Target, a twin-arginine translocation signal domain-containing protein from Natrialbaceae (possibly one domain of it): MNRRKFLAVSGAGVLTAGGVAHVASPSSVRTTAARLSYEQLNDYVPQSLAVCTPSEAGYIGVLDMPPADAITEFKRRGFSEYYLSYLHAYERDDEVVYERGNLVRLSDDGDWQLHARLFPRDGRTEVRGHWEPSVRNQPRAHVAGDDVDHEKGEAMIRAEFDVIDEPFSGDLSMVDRCG

Starting design, a 68-residue minibinder: MDEAVEEAFRKFRDFAKETNPGFSDFDEDEYRAEFEEIFEEVLEVTGNRGVSAAYALLAFLQSFLEKR

In silico complex, binder last:
Amino acid sequence: MNRRKFLAVSGAGVLTAGGVAHVASPSSVRTTAARLSYEQLNDYVPQSLAVCTPSEAGYIGVLDMPPADAITEFKRRGFSEYYLSYLHAYERDDEVVYERGNLVRLSDDGDWQLHARLFPRDGRTEVRGHWEPSVRNQPRAHVAGDDVDHEKGEAMIRAEFDVIDEPFSGDLSMVDRCG
Amino acid sequence: MDEAVEEAFRKFRDFAKETNPGFSDFDEDEYRAEFEEIFEEVLEVTGNRGVSAAYALLAFLQSFLEKR
């Protein structure tokens, strides 16, 4: 096992009294990481728009709660925010709908991840997701799109949440910037 | 070492050192080797050094943040 030794230490160090006040702020650290990620991509991919259209196959249904509450409930179930992919968006009723949550939960061995994306839906939350090779432990398979399992991802999410079966009602042809 | 992957690793290293006072046990050479391994694996799929370096950076940042 090796979430890489340095990563195990990082969590413990953030809790020092001085670091907790400012540098350890979860929103500040995550914002900085997102900025670094975006800047790295901009150097190599023309970027005014690092935005992708979600896959049709990833749609699951609707949760009867607002997006902020849904994010909280996913985190309570062991999901972490996942800032390191293109932002997903689609069009509904001539408006662009951006994802509000991008979350992953690793398998116990770290080799797989349950990936969930959350979109606003009329005051409630649309959920999409899949089971896939983890970014860190199976990078070749992840970037190649190998072994993505939408049926398993959906089943795992439905085991955790009461999903309302409403059809998707957006337009996925609007944005196509993903490589 | 490819300039793109070196630049990306420096961004991670500097970020990690600035945000984690407990990073004193950091073995930079070991972590750099792991970073470069991810870069090379991804490069075999993408054929693009810049994208592959960005991927390695994103993978390491994600792992770093998950300990929160």

The site was largely helical, and the binder met it with three helices. Helix 1 lay along the target's Val29 to Tyr44. Helix 2 faced the target's Arg136, Pro139, Arg140 and Val143. Helix 3 spanned both regions and reached the target's Phe6, the loop around Tyr83 and the strand residue Leu106. All structures and effects on binding were computed, and none was measured.

The first trial was I38H, in helix 2, where the binder's Ile38 rested against the target's Pro139. The edit was predicted to diminish binding. The variant could not be placed reliably, so its contacts were unknown. A polar ring may have been a poorer partner for proline in these surroundings. The starting sequence remained the working design.

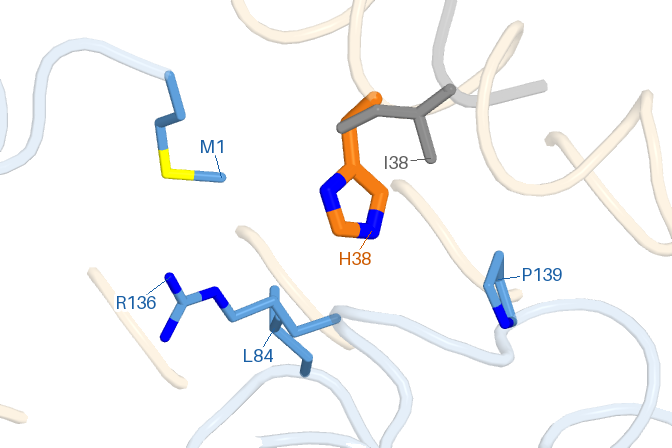
I38H near the target's Leu84, Arg136 and Pro139, with the old side chain gray, the new one orange and target residues blue. Only one of the repeated predictions is pictured each time, with dashes for its possible hydrogen bonds; a bond that most other predictions lack is treated as absent in the text.

Trial 2 made Y55F in helix 3. The binder's Tyr55 hydrogen-bonded to the backbone of the target's Val135 and touched Val135, Pro139, His142 and Val143. Predicted binding was essentially unchanged, and the edit was not kept. Phe55 lay against the target's Leu84, His142 and Val143, while the binder's Ala59 picked up Val135. New nonpolar contacts may have offset the missing hydroxyl.

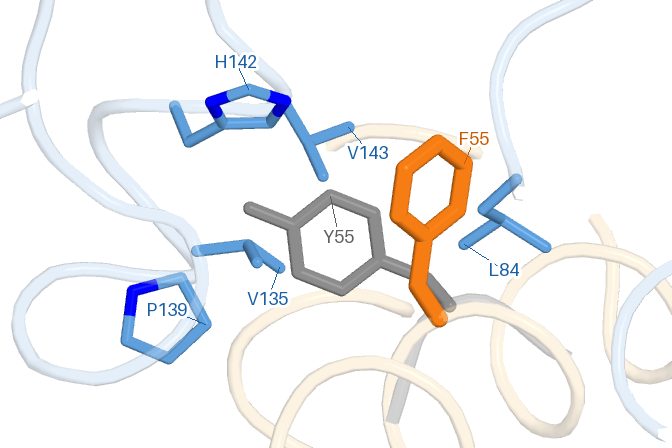
Y55F among the target's Leu84, Val135, Pro139, His142 and Val143.

In trial 3, E41Q replaced a helix 2 glutamate that only grazed the target's Pro139 and Arg140. The variant ranked better and became the working design. Gln41 settled against Pro139, and nonpolar contact with Arg140 passed from the binder's Glu44 to its Val45. A neutral amide is easier to shield from water than a carboxylate, which probably suited a position beside proline.

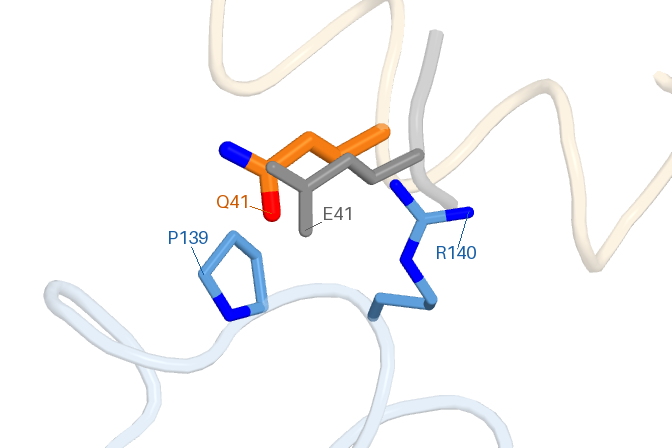
E41Q beside the target's Pro139 and Arg140.

Trial 4 tested G22D at a binder loop glycine with no consistent target contact. The ranking stayed about level, and the edit was left behind. Although the pose shifted, Asp22 found no lasting partner either, which likely explained the indifference.

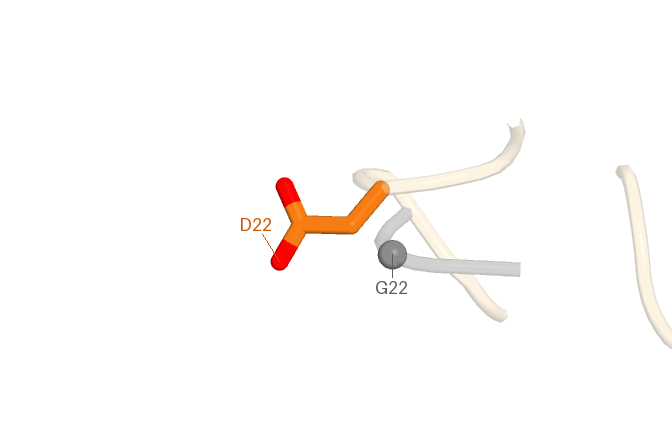
G22D, with no target residue close enough to be drawn.

Trial 5 combined Q62N, F64D and K67R near the end of helix 3. The binder's Gln62 hydrogen-bonded to the backbone of the target's Glu81 and Tyr83 and touched Tyr82. Its Phe64 met the target's Phe6, and its Lys67 met Leu7. Predicted binding was sharply reduced, and the set was dropped. No dependable pose emerged. Asparagine may have been too short to reach the loop backbone, and aspartate would put a charge beside an aromatic ring, but no single edit could be blamed.

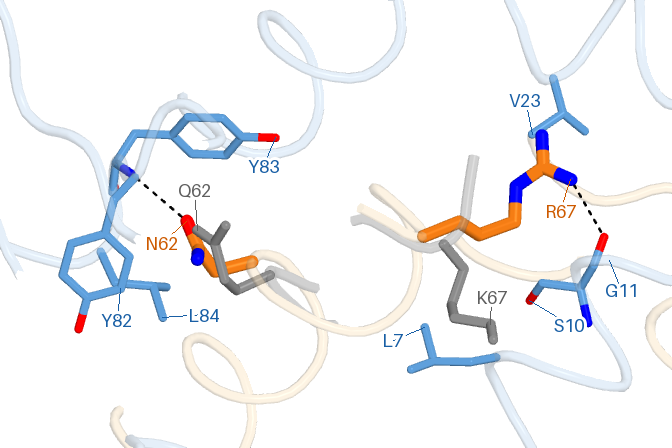
Q62N and K67R, shown with target residues including Leu7, Tyr82, Tyr83 and Leu84.

S63I followed in trial 6, at a helix 3 serine that touched the target's Phe6 in the working design. It ranked far worse and was discarded. The model gave no trustworthy placement. Isoleucine is larger and branches close to the backbone, so it may have crowded a spot where serine fitted.

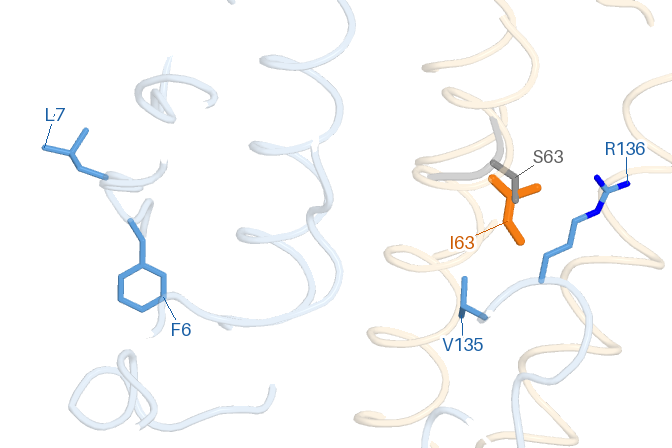
S63I near the target's Phe6, Leu7, Val135 and Arg136.

Trial 7 moved to helix 1 with F15L. The binder's Phe15 covered the target's Val29, Thr32, Ala33 and Leu36. This edit was predicted to weaken binding, so phenylalanine stayed. In a shifted pose, Leu15 held Thr32 and Ala33 but lost Val29 and Leu36. Leucine seemed too small to span this helical face, and contacts gained along helix 3 did not make up for it.

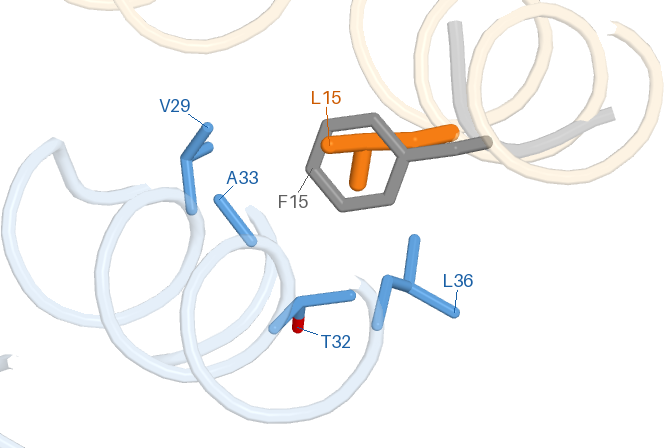
F15L against the target's Val29, Thr32, Ala33 and Leu36.

Trial 8 made E66M near the tip of helix 3, where the binder's Glu66 brushed the target's Ser80, Val104 and Leu106. Predicted binding was improved, and Met66 joined Gln41 in the working design. The pose moved, and methionine made firm contact with those same residues. Its flexible, nonpolar side chain probably matched the valine and leucine better than a charged one had.

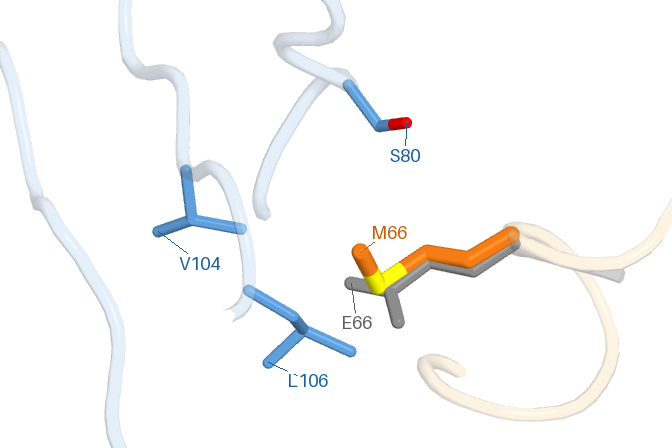
E66M with the target's Ser80, Val104 and Leu106.

Next door, trial 9 tested L65Y. The binder's Leu65 nestled among the target's Val29, Arg30, Ala33 and Tyr83. The variant ranked worse and was set aside. Tyr65 kept only Val29 as the pose shifted, and the binder's Met66 left Ser80, Val104 and Leu106 for Tyr83. The larger ring apparently did not fit the space and pulled its neighbor off the strand patch.

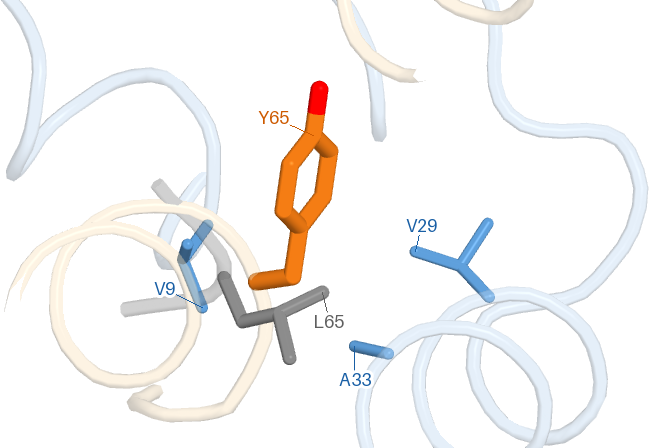
L65Y near the target's Val9, Val29 and Ala33, with the old binder laid onto the new pose.

Trial 10 brought together V42A, A54G and L57I. The binder's Val42 touched the target's Pro139 and Val143, Ala54 touched Gln40 and Leu41, and Leu57 touched Gln40. Together the edits were predicted to diminish binding greatly, and none was kept. The pose became uncertain. Alanine and glycine removed nonpolar surface, and glycine and isoleucine both favor a helix less than the residues they replaced. Any of these effects could have contributed.

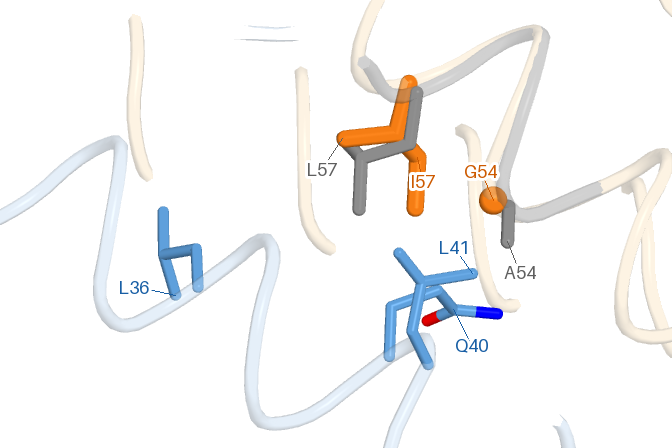
L57I and A54G by the target's Leu36, Gln40 and Leu41, with the variant laid onto the earlier pose.

In trial 11, E34A removed the helix 2 glutamate that formed a salt bridge with the target's Arg136. Predicted binding fell steeply, and Glu34 was retained. The variant had no reliable position on the target. Alanine cannot pair with arginine, which suggested that the bridge helped to locate helix 2.

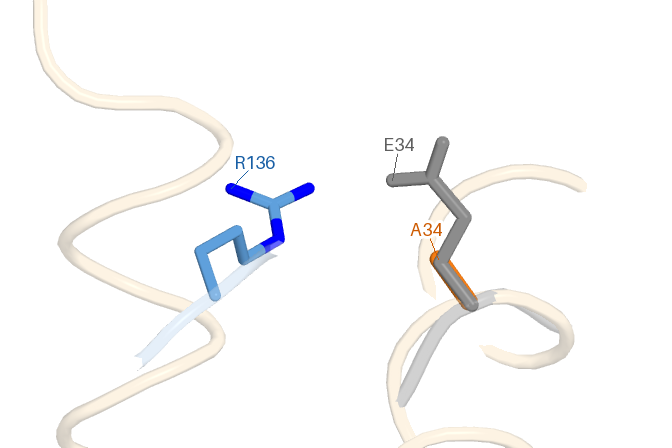
E34A opposite the target's Arg136, with the variant laid onto the earlier pose.

Trial 12 repeated Y55F, now with Gln41 and Met66 present. The binder's Tyr55 still hydrogen-bonded to the target's Val135 backbone and touched Leu84, Val135, Pro139, His142 and Val143. This time the edit ranked far worse, and it was not adopted. In a shifted pose, Phe55 kept only Val135, His142 and Val143, and the binder's Ser63 lost a hydrogen bond to the target's Arg136. The hydroxyl had been dispensable in trial 2, so its value seemed to depend on the rest of the interface.

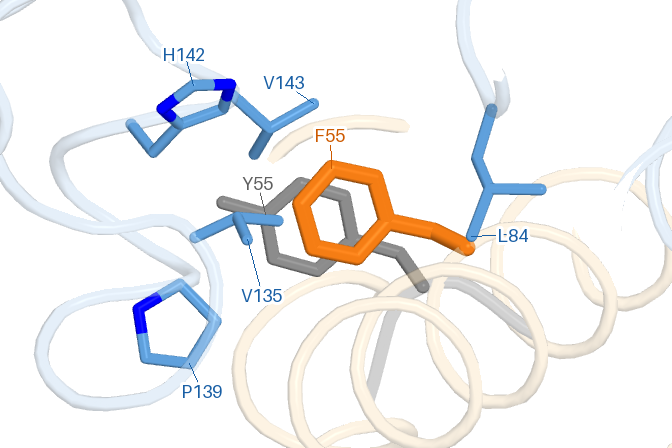
Y55F with the target's Leu84, Val135, Pro139, His142 and Val143.

Trial 13 was K11R, at a helix 1 lysine hydrogen-bonded to the target's Gln40. Predicted binding was about the same, and the working design kept lysine. Arg11 made the same bond, so either long, basic donor appeared to serve.

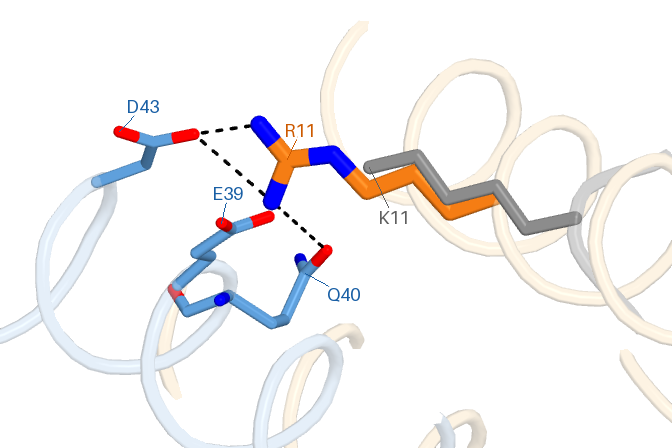
K11R near the target's Glu39, Gln40 and Asp43.

Trial 14 put E34Y at the binder glutamate paired with the target's Arg136. The edit was predicted to weaken binding severely and was dropped. No credible pose was found. Tyrosine can stack against arginine and form hydrogen bonds, yet it fared poorly, as alanine had. The negative charge was the likely missing ingredient in both.

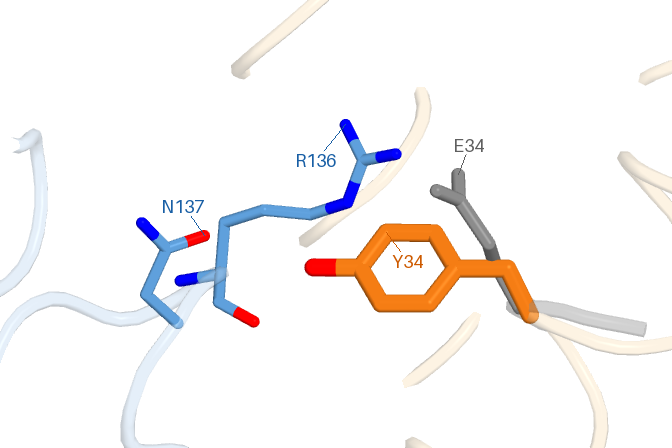
E34Y near the target's Arg136 and Asn137, with the variant laid onto the earlier pose.

Trial 15 combined I38H, V51F and Y55F. The binder's Ile38 lay against the target's Pro139, and Val51, in helix 3, scarcely reached Tyr44. Tyr55 held its bond to the Val135 backbone and its contacts with Leu84, Val135, Pro139, His142 and Val143. The combination was predicted to boost binding greatly, and all three edits entered the working design.

His38 now hydrogen-bonded to the target's Val135 backbone and touched Arg136 and Pro139. Phe51 and Phe55 both met the target's Phe6, with Phe55 also touching Val135 and Val143. The binder's Leu58 and Leu61 gained the target's Tyr83, though Leu58 left Ser37 and Leu84, and Ser63 lost its hydrogen bond to Arg136. Histidine may have taken over the backbone bond from tyrosine, freeing the ring at 55 to join an aromatic cluster. That would fit the failure of I38H or Y55F to help alone, but V51F was never tested separately, so the credit belonged to the set.

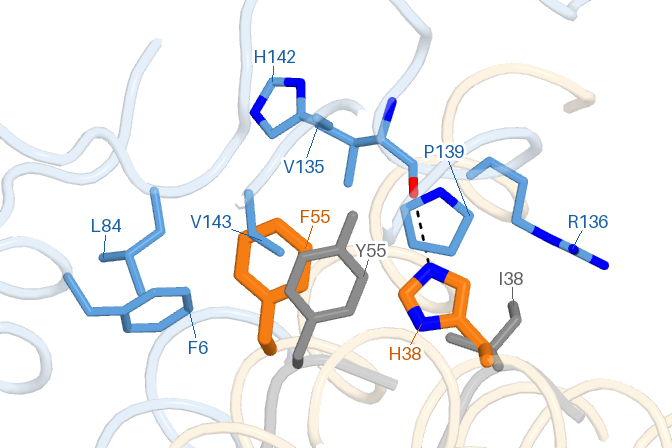
Y55F and I38H among target residues including Phe6, Val135, Arg136, Pro139 and Val143.

Trial 16 added a hydroxyl with F51Y, where the binder's Phe51 rested on the target's Phe6. Predicted binding was reduced, and the edit was not carried forward. Tyr51 instead contacted the target's Lys5, Leu41 and Tyr44, while helix 1 lost contacts with Gln40 and Leu36. The polar tip may have drawn the ring away from Phe6 and disturbed the neighboring helix.

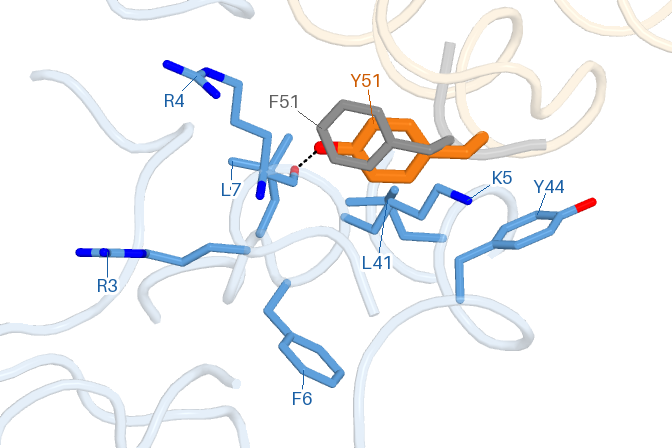
F51Y among target residues including Lys5, Phe6, Leu41 and Tyr44.

The best design overall came from trial 15 and carried I38H, E41Q, V51F, Y55F and E66M. It ranked far better than the start, and its interface was predicted with confidence.

Final design: MDEAVEEAFRKFRDFAKETNPGFSDFDEDEYRAEFEEHFEQVLEVTGNRGFSAAFALLAFLQSFLMKR

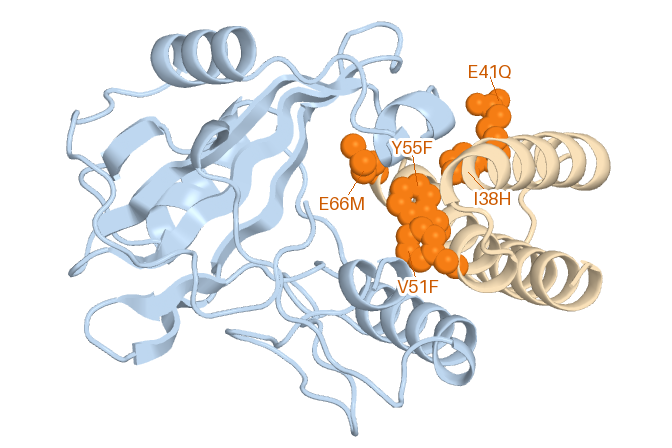
The final complex, with the target pale blue, the binder pale orange and the side chains that differ from the start as orange spheres.

For this target, the predictions favored nonpolar side chains sized to each patch. These were phenylalanine at binder position 15 across the target's Val29 to Leu36, leucine at 65 beside Tyr83, and methionine at 66 against Val104 and Leu106. Phenylalanines at 51 and 55, meeting the target's Phe6, were favored as a set with histidine at 38, which bonded to the Val135 backbone. The preferred polar residues were glutamate at 34 for the target's Arg136, neutral glutamine at 41 beside Pro139, and lysine or arginine at 11 for Gln40. Binder Val42, Ala54, Leu57 and Gln62 also lined the interface, although they were tested only in groups.

The predictions argued against losing the charge at 34, shrinking 15, placing isoleucine at 63, or using tyrosine at 51 or 65. They also discouraged making I38H or Y55F on its own, since the value of each appeared to depend on the residues around it.